Minibinder recognition of a hemerythrin-like protein

The target is a hemerythrin-like domain-containing protein from Omnitrophica bacterium RIFOXYB12_FULL_50_7. Its site is a helical surface where hydrophobic side chains lie among charged ones.

Target sequence: MSDYIKMWRKEHAQILEVLLQVLQLDIFSRVGQTKLQELKRSLEAHLKSEDLGFFPVLKKAAETDTDLRRELFLFAADMDKIAAETRAFFRKVENDSMGKDIPAEFRRISAMIKSRIFREENLLMKEYEKVTSRK

Starting binder, 82 residues: LRYLELENLVFNPEKREEAFEIAKKLAKSPSKYDRIHAVQLLFLIAEESPELREEAREALKKISEDAKDDAIRDALEWYLEN

Structure prediction before any mutation:
Amino acid sequence: MSDYIKMWRKEHAQILEVLLQVLQLDIFSRVGQTKLQELKRSLEAHLKSEDLGFFPVLKKAAETDTDLRRELFLFAADMDKIAAETRAFFRKVENDSMGKDIPAEFRRISAMIKSRIFREENLLMKEYEKVTSRK
Amino acid sequence: LRYLELENLVFNPEKREEAFEIAKKLAKSPSKYDRIHAVQLLFLIAEESPELREEAREALKKISEDAKDDAIRDALEWYLEN
């Protein structure tokens, strides 16, 4: 397992842990809001790290791998949607524009983030190691 | 066909059975990506739907028993850890 994969998996584990902590807190409390901002910062840093190191390698490999190219296209489309919904959720919380469904909305956002991490670890990181281990 | 849209069906109580039927079809796909996404969908269904929970778990068990692919076994184990 490459050192970069170990780093990104550690970032994933930290994000999943913070997700669980927010799910267990009153999201309107000071502690809940502090944890939610920690989640936001962790997600932003993690996504930037992947954009700089992870996805360029896969995009290069996809030039000669039709199945990977299709999976990356579908992944990117889903990630744009998840990012937009996640930003909208944070905006609602930060502007105090919350309905009674906010806990359910966060649970759905959490499932979408977990789903992204699952696809990265079980599909894309396996392709990354295949490509980088055959220099 | 977008996998996120299938996940969104699970969060709609009126569409969960449709999502489950699609997940079972994906589990039998020749595409390894489709089969791994089926695992993901079945776990989400088991988490969100009391009505479909046992059927989704049974489908996951059958996938586990029939799995000849290390990627499918790894995906199943990922969900046990997360």

The binder's helix 1 lies against target residues including Ile82 and Met112, while its helices 3 and 5 meet the stretch around target Phe118. All structures and outcomes here are computed predictions, with no affinity measurements behind them. Each mutant is made from the running best, initially the starting binder, and compared with it.

1. The mutations p.Leu1Lys/p.Lys32Arg replace a terminal leucine with no lasting contact and a helix 3 lysine that pairs with target Glu127. The ranking is essentially unchanged, and neither is kept. Binder Lys1 only grazes target Arg70 and Arg32 loses the salt bridge, which suggests that the bridge contributes little.

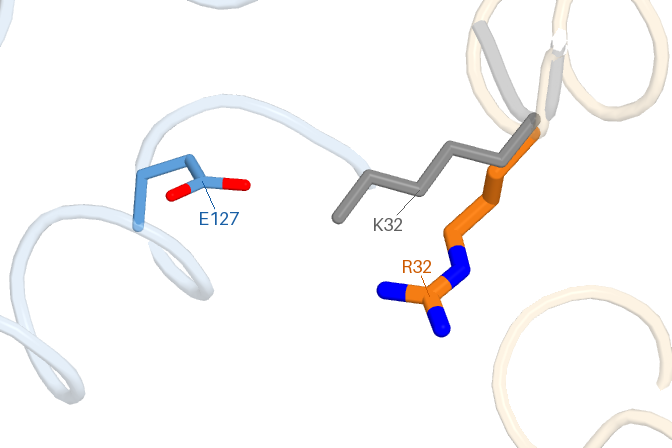
The p.Lys32Arg mutation with target Glu127, showing the old side chain in gray, the new in orange and the target in blue. These views use one predicted model apiece and draw its polar contacts as dashes; the discussion ignores those that don't recur across predictions.

2. In p.Leu1Phe, the same unengaged leucine becomes aromatic. The change is predicted to be harmless but no better, and is not retained. The ring rests on target Leu74, a contact perhaps worth little at a chain end.

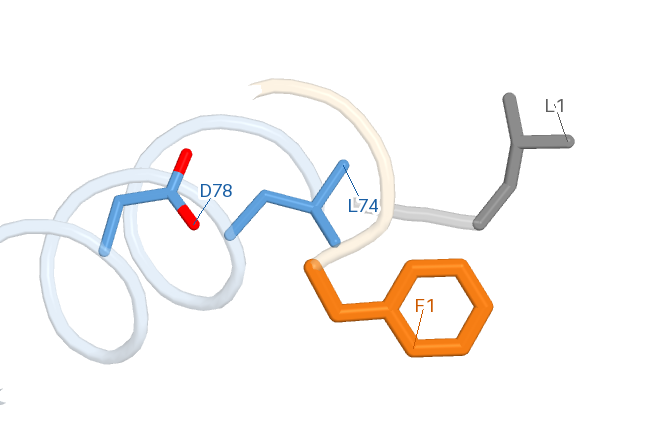
The p.Leu1Phe mutation with target Leu74 and Asp78, the old binder overlaid on the new pose.

3. The pair p.Ile36Tyr/p.Gln40Glu alters helix 3, where the isoleucine touches target Phe118 and Leu123, and the glutamine meets Phe118 and hydrogen-bonds to Ser115. This mutant ranks far lower. The tyrosine adds hydrogen bonds to target Asn122 and Lys126, but polar links to target Asp78 and Glu127 disappear elsewhere. Extra bulk or a charge beside Phe118 may unseat the binder; the two effects cannot be separated.

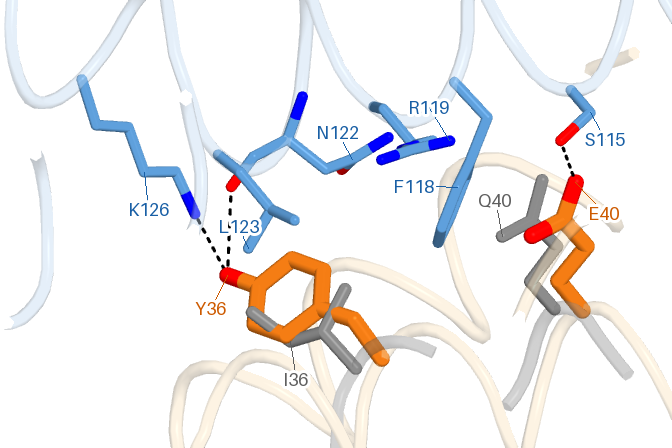
The p.Ile36Tyr/p.Gln40Glu mutations with target Ser115, Phe118, Asn122, Leu123 and Lys126.

4. In helix 5, p.Ala75Gln lengthens a small residue lying against target Phe118. The calculation disfavors it. Glutamine keeps that contact and hydrogen-bonds to target Asn122, yet binder Arg2 and Leu4 lose their polar links to target Asp78. Accommodating the longer chain probably shifts the binder.

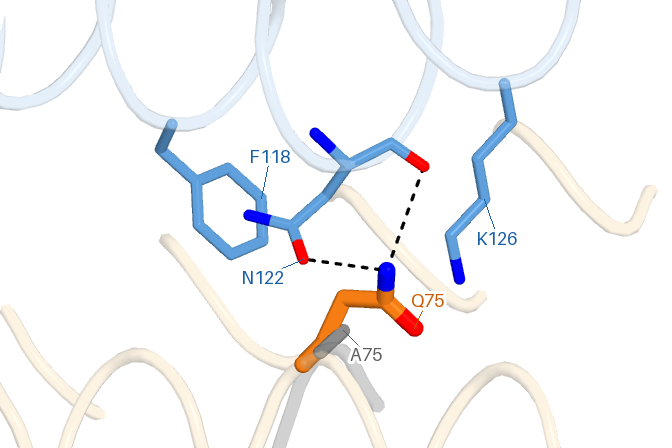
The p.Ala75Gln mutation with target Phe118, Asn122 and Lys126.

5. The mutation p.Arg2Ser removes a loop arginine that touches target Ala77 and forms a salt bridge with Asp78. It is predicted to be tolerated, without gain, so the running best stands. Serine hydrogen-bonds to the same aspartate, apparently an adequate substitute.

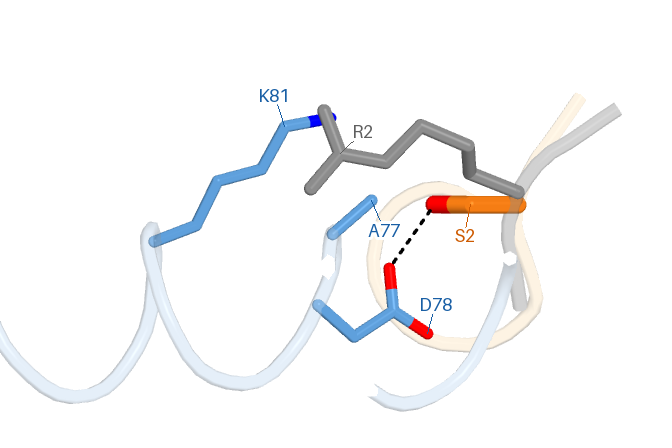
The p.Arg2Ser mutation with target Ala77, Asp78 and Lys81.

6. In helix 1, p.Glu7Gln neutralizes a residue hydrogen-bonded to target Ser115. The mutant ranks about level and is set aside. Glutamine retains the bond and reaches target Ala111 and Met112, while binder Gln40 loses a bond to Ser115, so gains and losses may cancel.

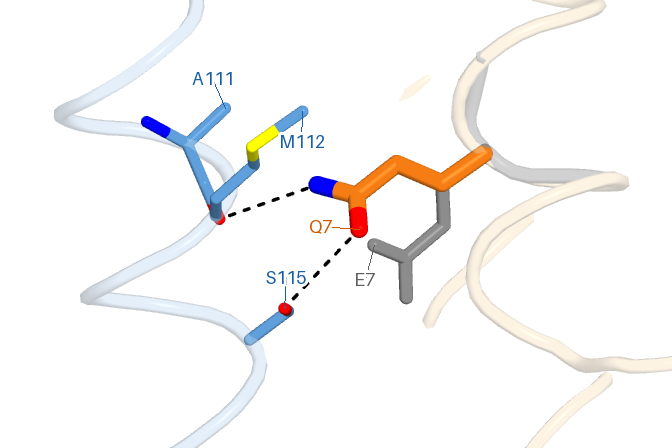
The p.Glu7Gln mutation with target Ala111, Met112 and Ser115.

7. With p.Ala75Glu, an acid replaces the alanine against target Phe118. This is predicted to be severely damaging. No reliable bound arrangement emerges, so its contacts are unknown. Glutamine's result suggests a size problem, which charge may compound.

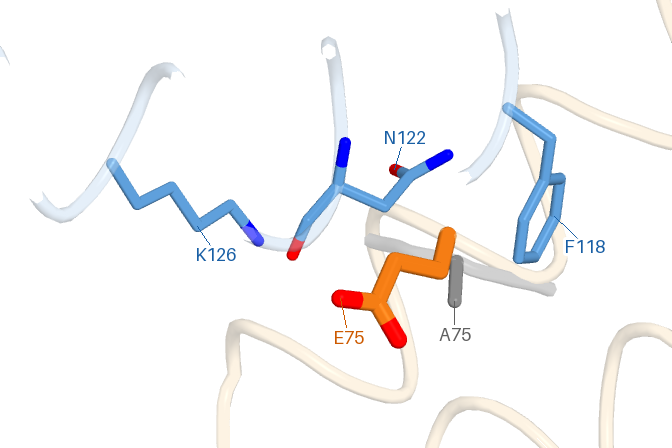
The p.Ala75Glu mutation with target Phe118, Asn122 and Lys126.

8. The pair p.Glu7Thr/p.Tyr33Ser shortens the glutamate bonded to target Ser115 and a helix 3 tyrosine that contacts target Asp67, Glu71, Leu123 and Glu127. The mutant ranks higher and becomes the running best. Threonine merely brushes target Ala111, and serine Leu123. However, binder His37 switches its hydrogen bond from target Glu71 to Arg119, and binder Phe11 gains contact with target Arg107. Smaller side chains may let the helices settle better, though neither mutation can be credited alone.

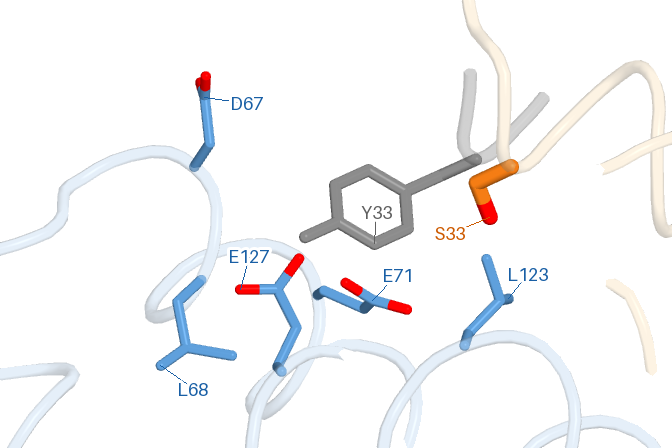
The p.Tyr33Ser mutation with target Asp67, Glu71, Leu123 and Glu127.

9. In p.Ile36His/p.His37Glu, the residues replaced are the isoleucine on target Phe118 and Leu123 and the histidine bonded to Arg119. The mutant is predicted to bind more weakly. Binder His36 keeps only Phe118, and Glu37 finds no stable partner despite being opposite in charge to the arginine. Either loss could account for the decline.

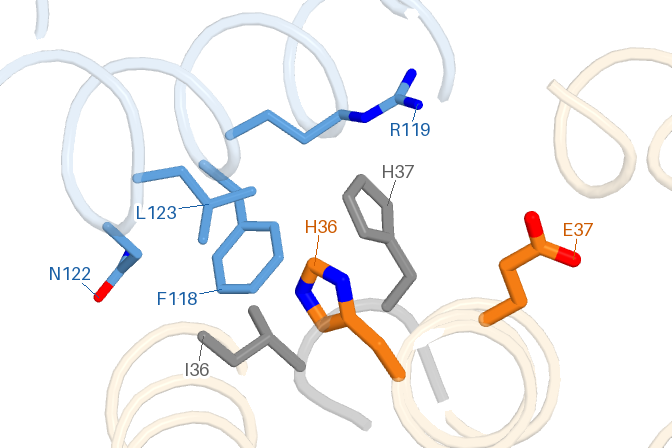
The p.Ile36His/p.His37Glu mutations with target Phe118, Arg119 and Leu123.

10. The mutation p.His37Tyr changes only the histidine that lies against and bonds to target Arg119. It is predicted to be harmful. Tyrosine skims target Ser115 and Arg119 without that bond, suggesting that histidine's compact polar ring fits the arginine better.

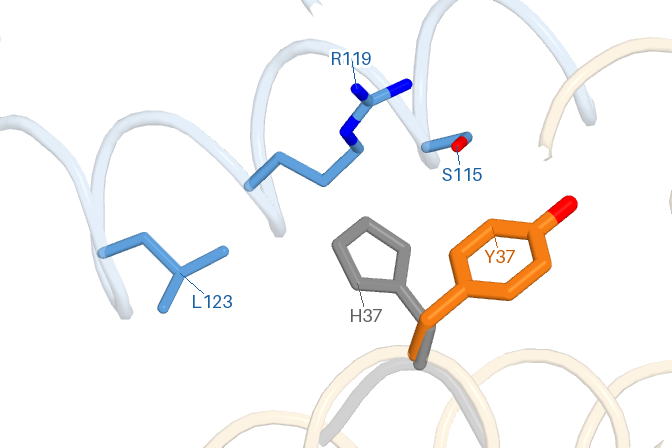
The p.His37Tyr mutation with target Ser115, Arg119 and Leu123.

11. The pair p.Tyr3Lys/p.Ser33Leu replaces a helix 1 tyrosine in light contact with target Asp78 and Arg119, and the serine near target Leu123. The calculation strongly disfavors it. Lysine brings positive charge close to Arg119, and leucine adds no real packing. Binder His37 lets go of Arg119, as binder Ile36 does of Leu123. Repulsion is a plausible cause, though the leucine may contribute.

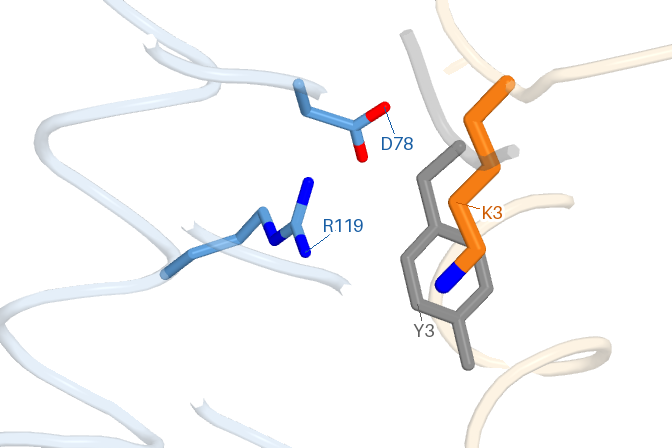
The p.Tyr3Lys mutation with target Asp78 and Arg119.

12. With p.Ala75Met, the alanine on target Phe118 gives way to a long nonpolar chain. The mutant ranks far lower, and its complex cannot be modelled with confidence. Since amide, acid and hydrophobe all lose to alanine, lack of room is the likeliest explanation.

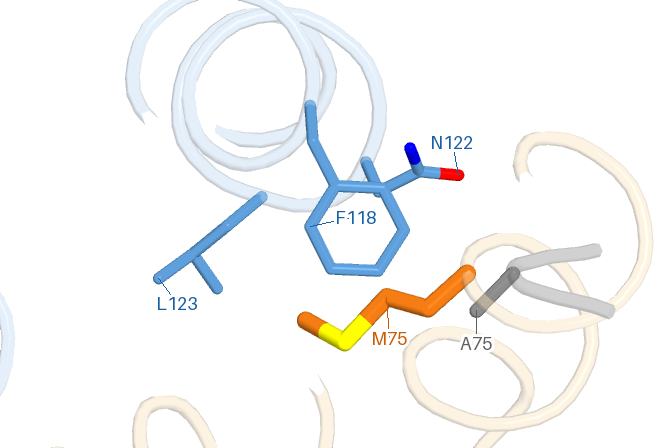
The p.Ala75Met mutation with target Phe118, Asn122 and Leu123.

13. In helix 1, p.Tyr3Asn/p.Leu4Phe changes the lightly engaged tyrosine and a leucine nestled among target Asp78, Lys81, Ile82 and Met112. The pair is predicted to be neutral and is not carried forward. Asparagine hydrogen-bonds to target Asp78 and Ser115, and phenylalanine extends to Glu85. Binder His37 loses its bond to target Arg119, possibly offsetting these gains.

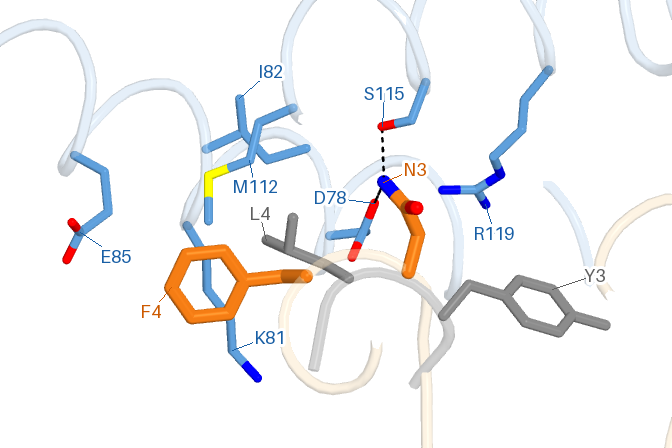
The p.Tyr3Asn/p.Leu4Phe mutations with target Asp78, Ile82, Glu85, Met112 and Ser115.

14. The mutation p.Gln40Phe replaces a helix 3 glutamine whose only steady contact in the running best is target Phe118. The mutant is predicted to bind more tightly and becomes the running best. The ring lies across target Lys114, Ser115 and Phe118. Broader nonpolar packing probably outweighs the contact that binder Tyr79 loses with Phe118.

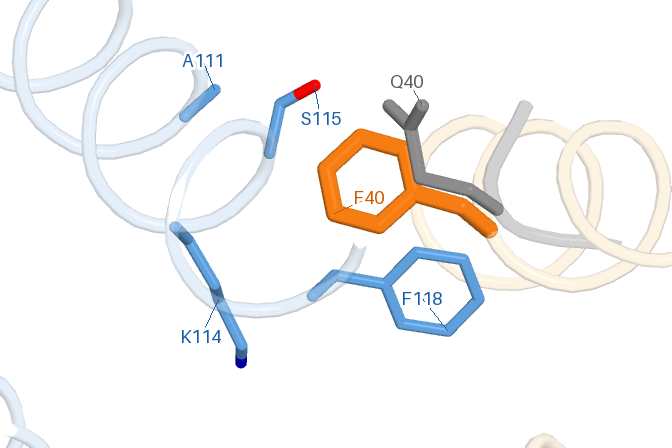
The p.Gln40Phe mutation with target Ala111, Lys114, Ser115 and Phe118.

15. In p.Leu4Tyr, a phenol replaces the leucine against target Asp78, Lys81, Ile82 and Met112. Predicted to be advantageous, it joins the running best. Tyrosine keeps those neighbors and also touches and hydrogen-bonds to target Glu85. The hydroxyl may be what distinguishes it from phenylalanine, although that residue was tried with another mutation and in an earlier background.

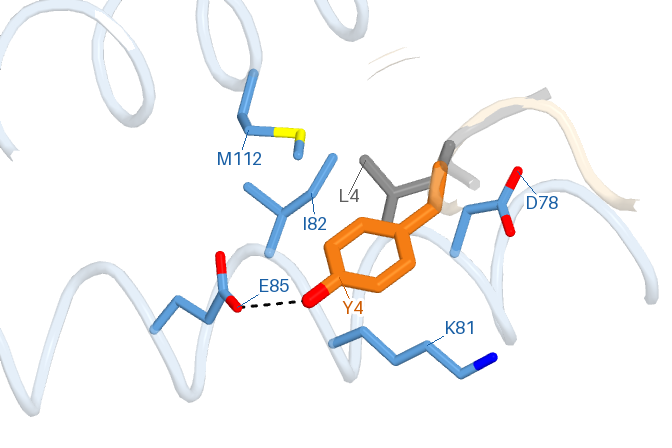
The p.Leu4Tyr mutation with target Asp78, Lys81, Ile82, Glu85 and Met112.

16. The mutation p.Asp34His alters a helix 3 residue with no persistent target contact. The ranking hardly moves, and aspartate stays. Histidine likewise finds no partner, consistent with a position outside the interface.

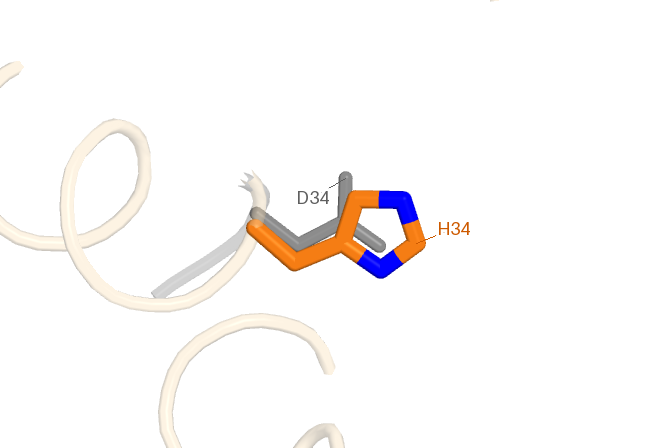
The p.Asp34His mutation, with no target residue near enough to draw.

The best design overall carries p.Leu4Tyr/p.Glu7Thr/p.Tyr33Ser/p.Gln40Phe. It ranks far higher than the starting binder, and its interface is predicted with confidence.

Final sequence: LRYYELTNLVFNPEKREEAFEIAKKLAKSPSKSDRIHAVFLLFLIAEESPELREEAREALKKISEDAKDDAIRDALEWYLEN

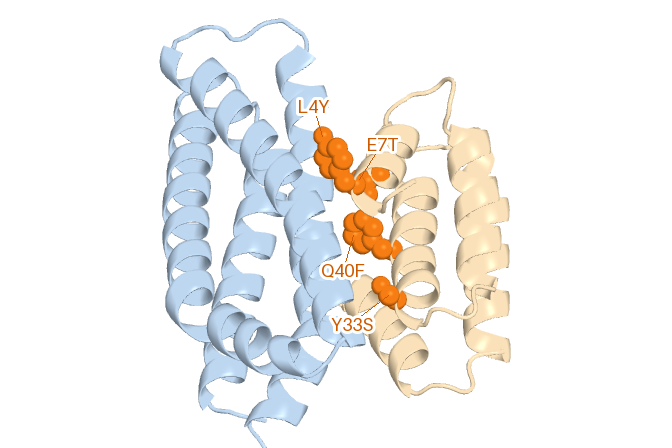
The final complex, with the target pale blue, the binder pale orange and the mutated side chains as orange spheres.

The predictions favor a binder that surrounds target Phe118 with nonpolar side chains of fitting size: phenylalanine at position 40, isoleucine at 36 and a small alanine at 75. At a second patch, around target Ile82 and Met112, they favor tyrosine at position 4, which combines packing with a hydrogen bond to target Glu85. Histidine is preferred at 37, although its contact with target Arg119 does not persist in the final model, and short polar residues at 7 and 33 are favored as a pair.

Binder Phe11 and Trp78 supply further packing, and binder Glu48 and Asp74 form salt bridges with target Arg107 and Lys126, but these positions are untested. The changes tried at binder positions 1, 2, 32 and 34 make little difference. The clearest thing to avoid is a long side chain at 75. Paired mutations also cast suspicion on positive charge at 3, an acid at 40 and polar rings at 36. An added hydrogen bond appears to help only when the rest of the interface stays well seated.